# A minibinder for a GNAT superfamily N-acetyltransferase

The binder covers a stretch of β-strands near the C-terminus of a GNAT superfamily N-acetyltransferase from Acidobacteriaceae, along with parts of the adjoining helices. This surface offers backbone groups for strand pairing and a mixture of hydrophobic and charged side chains. All structures and outcomes here are predictions, with no measured affinities behind them.

Target: MDGLAIREAVASDVAAMLKLYELGDRASDEAFTLDEGVAHLEMMQRNPALRVYVACDGDVVVGTYELLIMENMAKRGRRSGIVEDVMVLPEYRGRGVGKAMMQDAMDRCSAAGCYKLTLSSNRMREGAHRFYDALGFTRHGYSFRVELD

Starting binder: RRRRYARFIFEDDLDKDGRLSEAGEARIRAILYKYAKRAGVSDEEFERRFKESLENSVVLTAKFKQ

Here is the predicted structure of the unmutated complex.
Amino acid sequence: MDGLAIREAVASDVAAMLKLYELGDRASDEAFTLDEGVAHLEMMQRNPALRVYVACDGDVVVGTYELLIMENMAKRGRRSGIVEDVMVLPEYRGRGVGKAMMQDAMDRCSAAGCYKLTLSSNRMREGAHRFYDALGFTRHGYSFRVELD
Amino acid sequence: RRRRYARFIFEDDLDKDGRLSEAGEARIRAILYKYAKRAGVSDEEFERRFKESLENSVVLTAKFKQ
Repeated sequence: MDGLAIREAVASDVAAMLKLYELGDRASDEAFTLDEGVAHLEMMQRNPALRVYVACDGDVVVGTYELLIMENMAKRGRRSGIVEDVMVLPEYRGRGVGKAMMQDAMDRCSAAGCYKLTLSSNRMREGAHRFYDALGFTRHGYSFRVELD
Repeated sequence: RRRRYARFIFEDDLDKDGRLSEAGEARIRAILYKYAKRAGVSDEEFERRFKESLENSVVLTAKFKQ
């Protein structure tokens, strides 16, 4: 999508980000208030390994994703990128926002010296696999959830 | 009421297409089943979640040449 800008999230984006998360499969009792969300973003940004990005069409936040760049002891310091919480406004789905965000994540990981970028999502339903295949992702493992309580 | 859970990522016992072998599936099932029973999850609910994960909850990886 032409004219799309992807940049680090700031406090003024939080209201739009929270709306994006509500459109996912998050239960309402897991939602932040605006003030809580702003404080939490500020806490996350104090960690240099974590970044939250927004995709913008002009002044409108249309998508978001989170990126963790993990240092590793066991790999002679080779880094790994991990993407979480990818969201796109429904009216912008199928218009290249997700592709742009994942290309942005791949570019950032490459620039940071990562040897791989991974993601896992319970939203990997029909159609999504072709999307990630076209971006150069391959299936490499399975993600399972186990309750602790 | 808040639930806590862990996410387990399994990269072993995969074929060259990155898919889980029959032996790998059995091994992973046995491991996860122990945790499910400890948490009080019914056999029926465990099987539902395990099937859903096999179908929908895959790890996708892009590897960089440098």

The 66-residue binder begins with its first strand paired along the target's Tyr142 to Leu148. Its second strand pairs with Leu117, Leu119 and Thr138 to Gly141, and its two helices cover Phe144. Below, residues numbered up to 66 belong to the binder and higher ones to the target.

Trial 1. V58A scores above the starting design and becomes the running best. Val58, in the second strand, rests against the target's Tyr142. Alanine instead meets Met124 and Arg139 and forms backbone hydrogen bonding with Ser121, suggesting that a smaller side chain lets the strand settle closer.

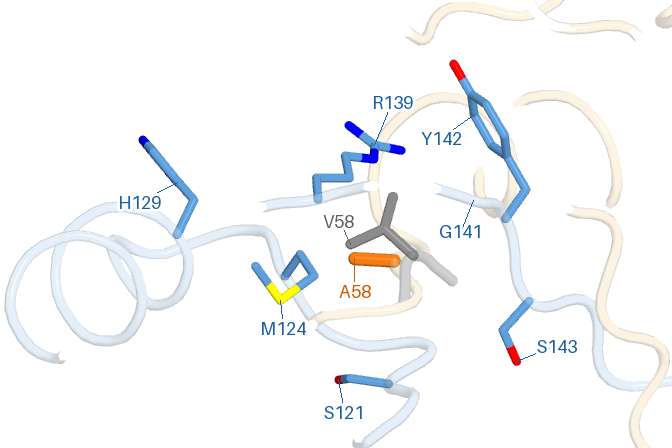
V58A near the target's Ser121, Met124 and Arg139, with the old side chain gray, the new one orange and target residues blue. Here and below, any dashes link polar atoms that lie close in one sampled model; the description keeps to bonds found in a majority of the models.

Trial 2. L60K is predicted to be tolerated, leaving the running best unchanged. Leu60, in the second strand, lies among the target's Leu119, Met124, Tyr132, Phe137 and Arg139. Lysine gives up Tyr132 and Arg139 but gains a hydrogen bond to His129 and a salt bridge with Asp133. These polar gains may just offset the lost packing.

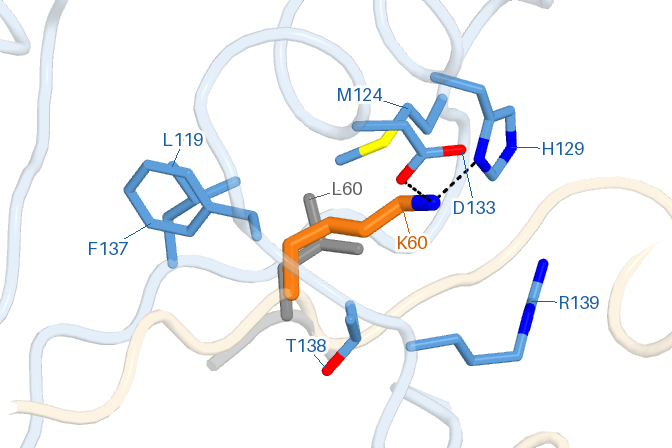
L60K with the target's Leu119, His129, Asp133 and Phe137.

Trial 3. R2K, I9Y, V59L and F64G together are expected to hurt. Phe64, just past the second strand, fills a largely hydrophobic site that includes the target's Met106, Cys109 and Leu117; glycine keeps only the backbone pairing with Tyr115. Leu59 trades several packing partners for Thr118, Tyr9 leans on Ser143, and Lys2 has no lasting contact. The emptied site is a plausible cause, though it is not isolated.

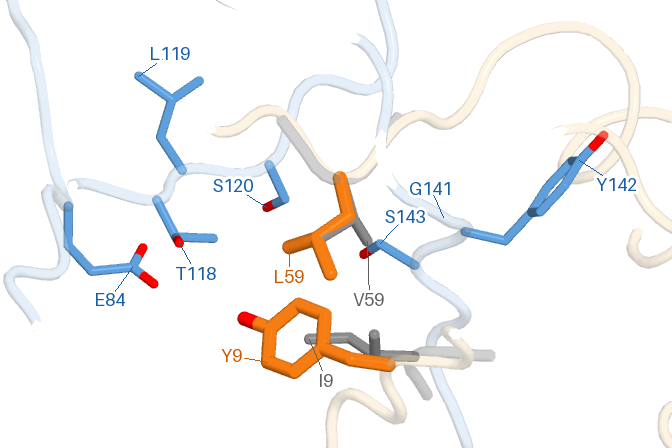
V59L and I9Y near the target's Thr118, Gly141 and Ser143.

Trial 4. F8L, E11W, F50L and L54F score level with the running best and are not kept. Leu8 still meets the target's Val146, while Trp11 stays against His140 without glutamate's hydrogen bond. In the second helix, Leu50 nearly loses Phe144, but Phe54 maintains contact with it and Tyr142. This hydrophobic face seems to accept some rearrangement.

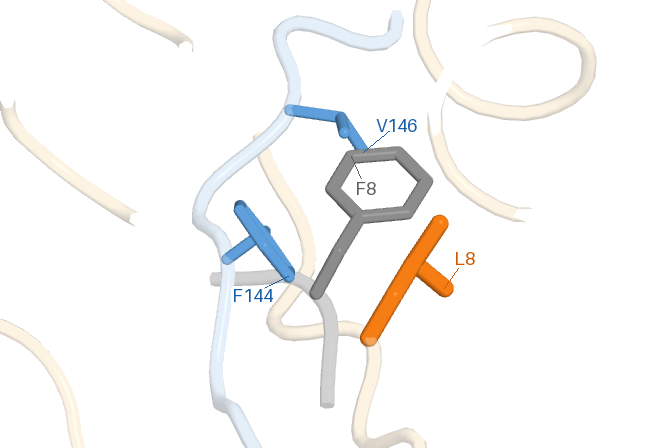
F8L beside the target's Phe144 and Val146.

Trial 5. K63R makes no appreciable difference to the prediction and is set aside. At the end of the second strand, either basic side chain only grazes the target's Tyr115 and Lys116.

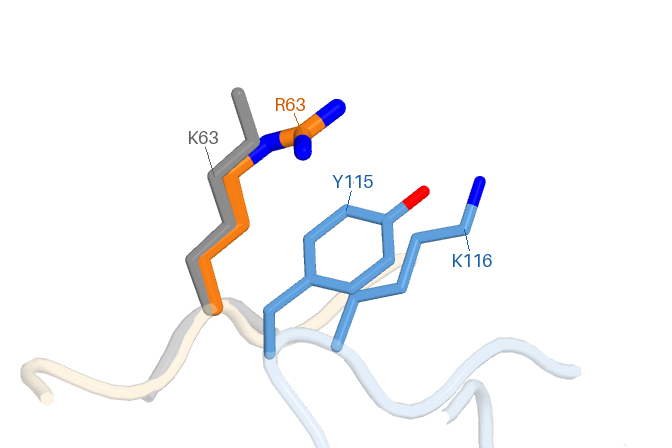
K63R beside the target's Tyr115 and Lys116.

Trial 6. R1S, Y35F, R49Q and L60K are predicted to be advantageous, and all four enter the running best. In the second helix, Gln49 exchanges arginine's salt bridge to the target's Glu147 for a hydrogen bond to its backbone and packing against it and Val146. Phe35 retains Val146 and Leu148, Ser1 is peripheral, and Lys60 again reaches His129 and Asp133. Since L60K alone is neutral, the gain probably requires at least one companion replacement.

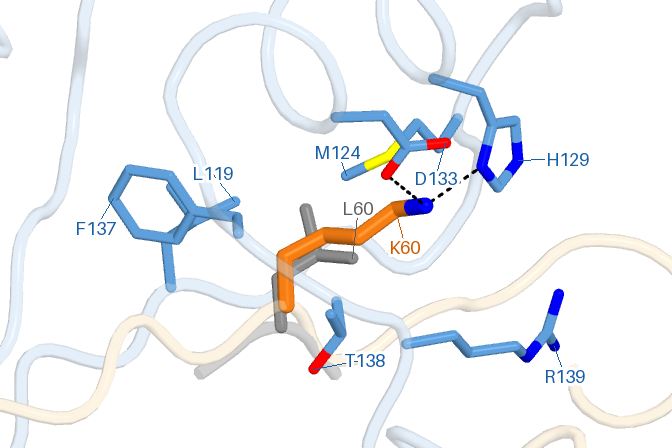
L60K with the target's Met124, His129 and Asp133.

Trial 7. A6M is disfavored by the calculation. Methionine preserves the first strand's backbone pairing with the target's Val146 and adds contact with Leu148. The contacts do not explain the decline, and extra packing evidently guarantees nothing.

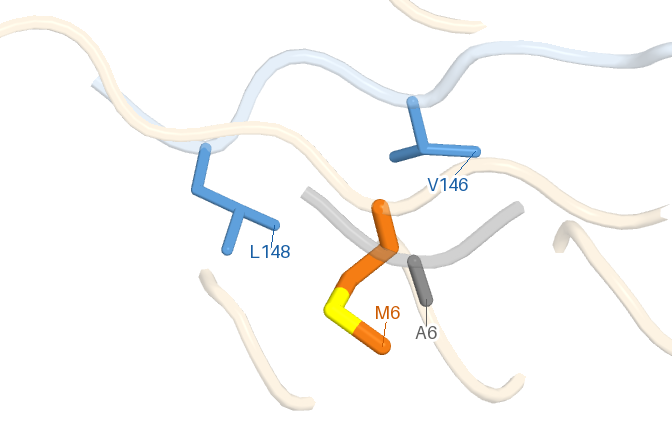
A6M beside the target's Val146 and Leu148.

Trial 8. R3Q, R7Q, I28L and A58E score far below the running best. The complex cannot be modelled with confidence, so the new contacts are unknown. Previously, Arg3 and Arg7 form salt bridges with the target's Glu147 and Glu84, Ile28 touches Phe144, and Ala58 fits against Met124. Removing two charge pairs and enlarging a snug residue could each contribute.

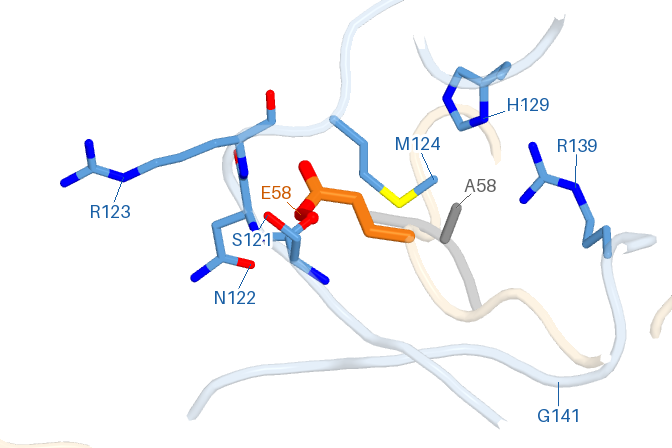
A58E near the target's Ser121, Met124 and Arg139.

Trial 9. A6L, I9T, E45L and S53I are predicted to diminish binding sharply. In the second helix, Ile53 still touches the target's Phe144 but cannot make serine's hydrogen bond to the Arg145 backbone, and Arg4 loses Asp149. Leu6 keeps its strand pairing, Thr9 bonds to the Tyr142 backbone, and Leu45 removes a like charge near Glu147. The losses apparently outweigh these gains.

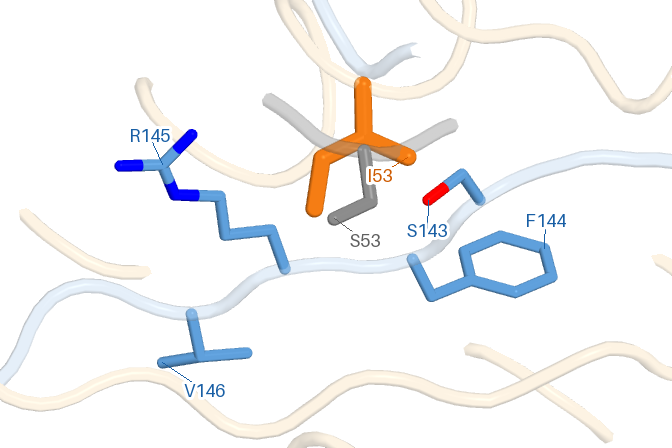
S53I beside the target's Phe144 and Arg145.

Trial 10. D13E, S57G, A58V and K60A are predicted to be damaging as a set. Ala60 abandons the bonds to the target's His129 and Asp133, while Val58 shifts from Met124 to Tyr132 and Arg139. Gly57 retains backbone bonds, and position 13 stays clear of the target. Trial 1 makes the valine a suspect, but the effects cannot be separated.

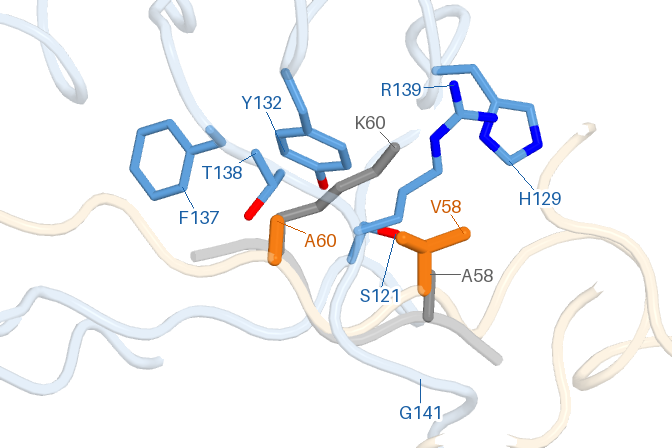
K60A and A58V near the target's His129, Tyr132 and Arg139.

Trial 11. Y5L scores below the running best. Both first-strand side chains lie against the target's Arg145 and Glu147, but neighboring Arg4 now loses contacts with Asp149. A broad aromatic ring may support this end of the strand better.

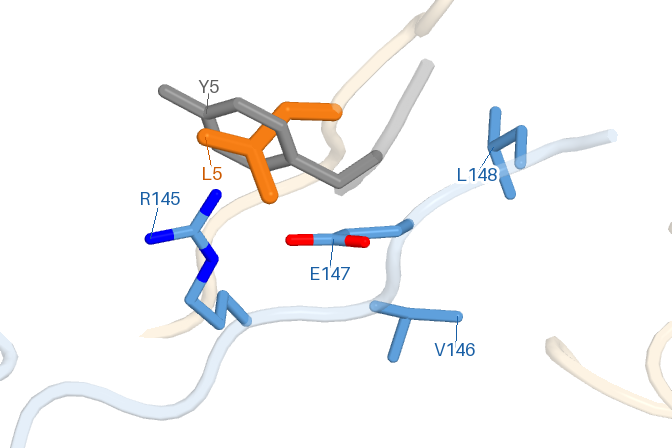
Y5L beside the target's Arg145 and Glu147.

Trial 12. R48I is expected to hurt. Arg48, in the second helix, only brushes the target's Glu147, and isoleucine makes no persistent contact. Arg4 again loses contacts with Asp149. Positive charge near this acidic terminus may help, although the contacts offer little explanation.

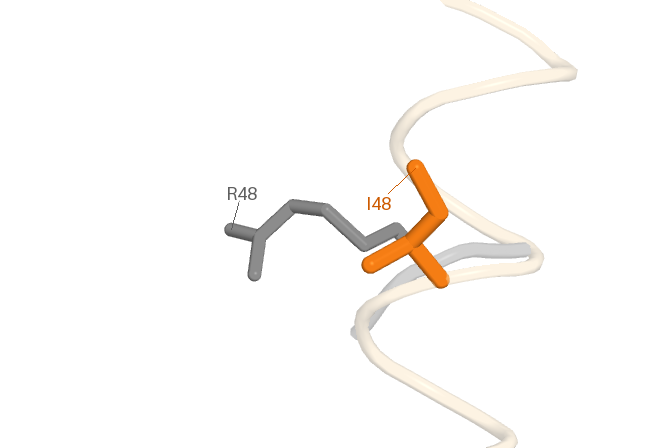
R48I, with the old binder laid onto the new pose and no target residue close enough to draw.

Trial 13. The calculation disfavors S57A. Ser57, in the loop before the second strand, hydrogen-bonds with the target's Asn122, Arg139 and Ser143. Alanine keeps the Arg139 bond and packing on Ser143 but loses the other bonds, and Ser53 releases the Arg145 backbone. The loop may accommodate a methyl group poorly.

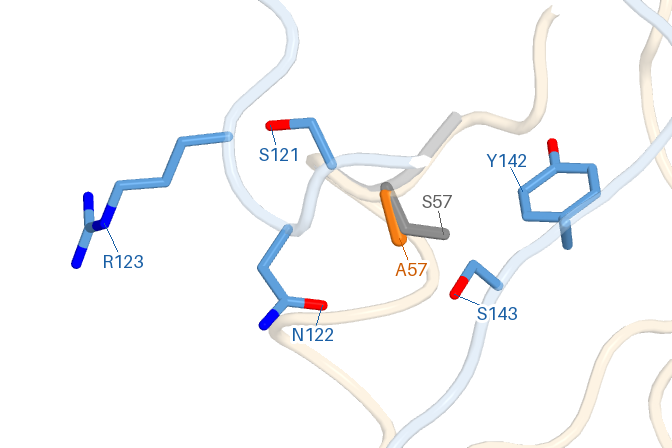
S57A near the target's Asn122 and Ser143.

Trial 14. A62E is predicted to be severely damaging. Ala62, in the second strand, pairs with the target's Leu117 and sits against Phe137. No reliable complex emerges with glutamate, plausibly because a larger, charged group is costly to bury there.

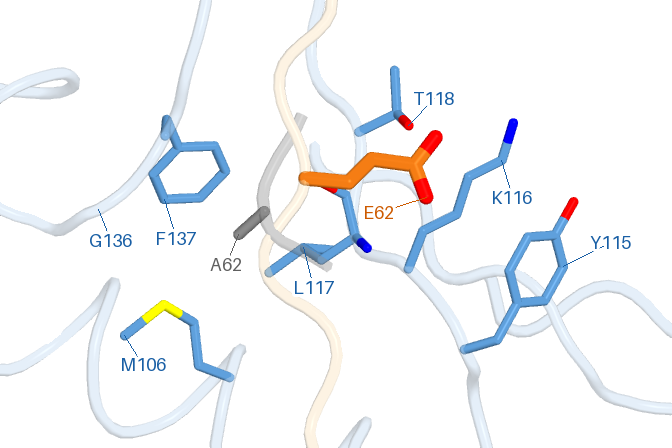
A62E laid onto the earlier design's pose, near the target's Leu117 and Phe137.

Trial 15. S57G is predicted to boost binding greatly and joins the running best. Glycine drops serine's contacts with the target's Asn122, keeps the Arg139 bond, and bonds backbone to backbone with Ser143. Since alanine does worse, the benefit probably comes from having no side chain, which permits a closer approach or otherwise strained backbone angles. Trial 10 shows how companion replacements can mask such a gain.

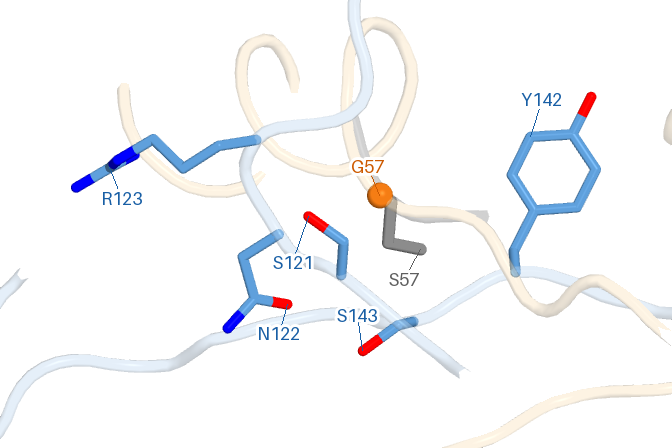
S57G near the target's Asn122 and Ser143.

Trial 16. R3Y, F10L, A62I and K63A score far below the running best. The first strand slips by two residues, so Arg4 pairs with the target's Val146 instead of Leu148. Leu10 loses phenylalanine's contacts with Tyr142 and Phe144. Tyr3 gains packing on Arg145 and Glu147, Ile62 reaches Met106 and Gly136, and Ala63 stays marginal. The slippage may explain the decline, though no single replacement can be blamed.

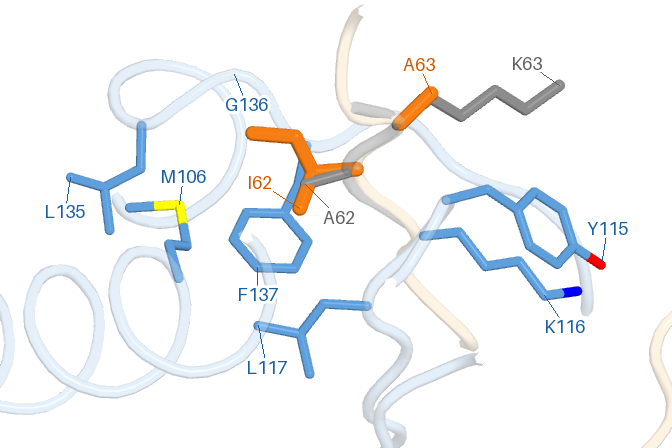
A62I and K63A near the target's Met106, Lys116 and Phe137.

Trial 17. S53T is strongly disfavored by the calculation. Threonine still touches the target's Phe144 but loses the hydrogen bond to the Arg145 backbone, despite having a hydroxyl. Together with isoleucine in trial 9, this suggests that a β-branched side chain spoils the geometry.

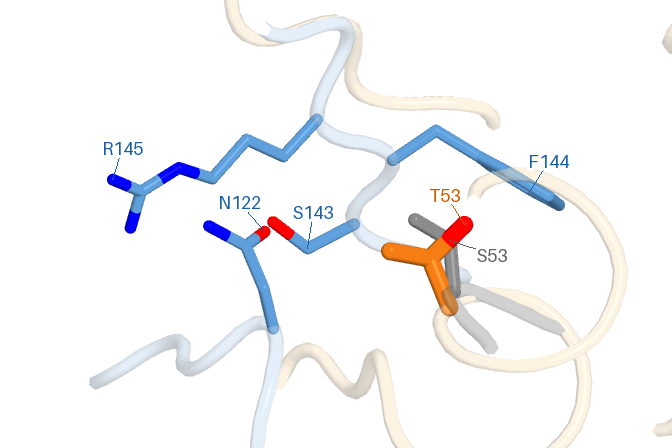
S53T beside the target's Phe144 and Arg145.

Trial 18. F10L is expected to hurt substantially. Leucine maintains the first strand's pairing with the target's Tyr142 but no longer reaches Phe144. Leu20 moves into contact with that ring, apparently without making up for the lost aromatic packing.

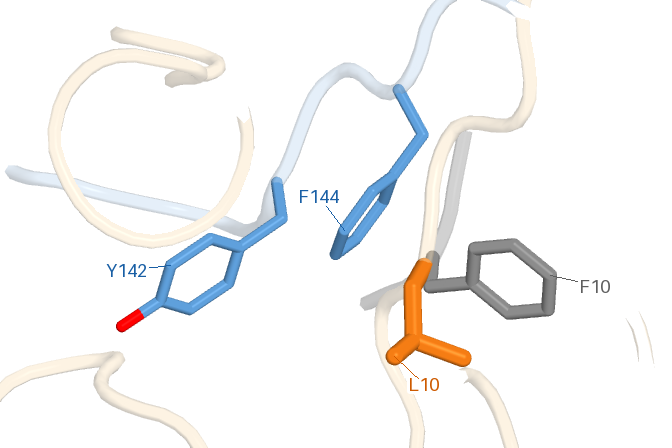
F10L beside the target's Tyr142 and Phe144.

Trial 19. A58E is predicted to diminish binding greatly. Glutamate gains a salt bridge with the target's Arg139 and a hydrogen bond to His129, but loses alanine's Ser121 pairing and Met124 contact. Asn56 also loses its backbone bond with Met124. As with valine, added bulk seems to disturb a close fit.

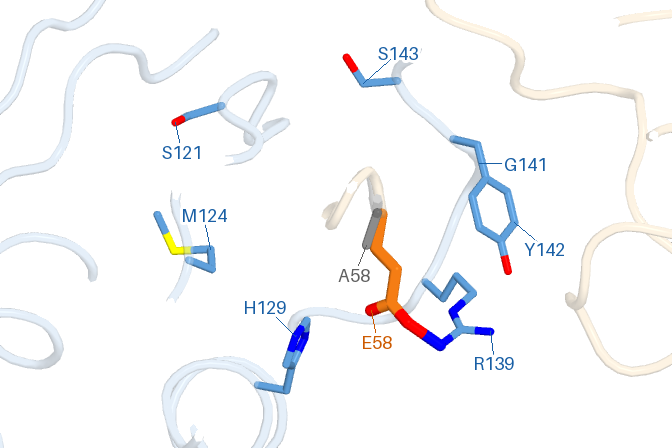
A58E near the target's Ser121, His129 and Arg139.

The best design comes from trial 15 and carries R1S, Y35F, R49Q, S57G, V58A and L60K. It scores far above the start, with a confidently predicted interface.

Final binder: SRRRYARFIFEDDLDKDGRLSEAGEARIRAILYKFAKRAGVSDEEFERQFKESLENGAVKTAKFKQ

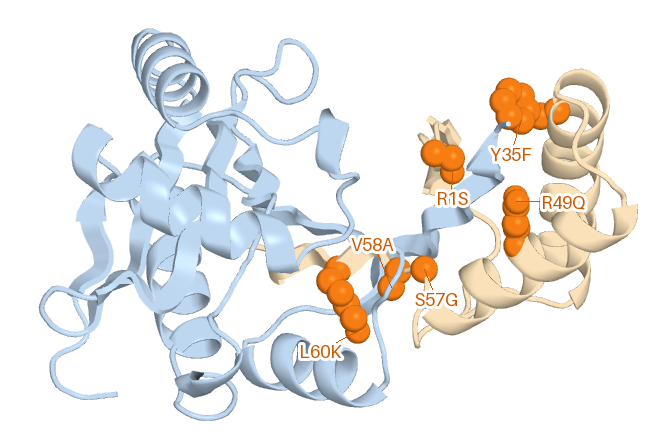
The final complex, with the target pale blue, the binder pale orange and side chains that differ from the start shown as orange spheres.

The predictions favor two well-paired binder strands, with small residues where the backbones approach closely: Gly57 by the target's Ser143, Ala58 by Ser121 and Met124, Ala62 by Phe137, and Ala6 opposite Val146. Ser53 supplies an unbranched hydroxyl for the Arg145 backbone. Aromatic rings are preferred at Phe10, against the target's Phe144, at Tyr5, over Arg145 and Glu147, and probably at Phe64, by Met106 and Leu117. Position 60 accepts leucine or lysine, and Arg7 complements the target's Glu84, though its contribution is not isolated. The calculations argue against glutamate at 58 or 62, branching at 53, extra bulk at 6 or 58, isoleucine in place of Arg48, and new side-chain contacts made at the expense of backbone pairing.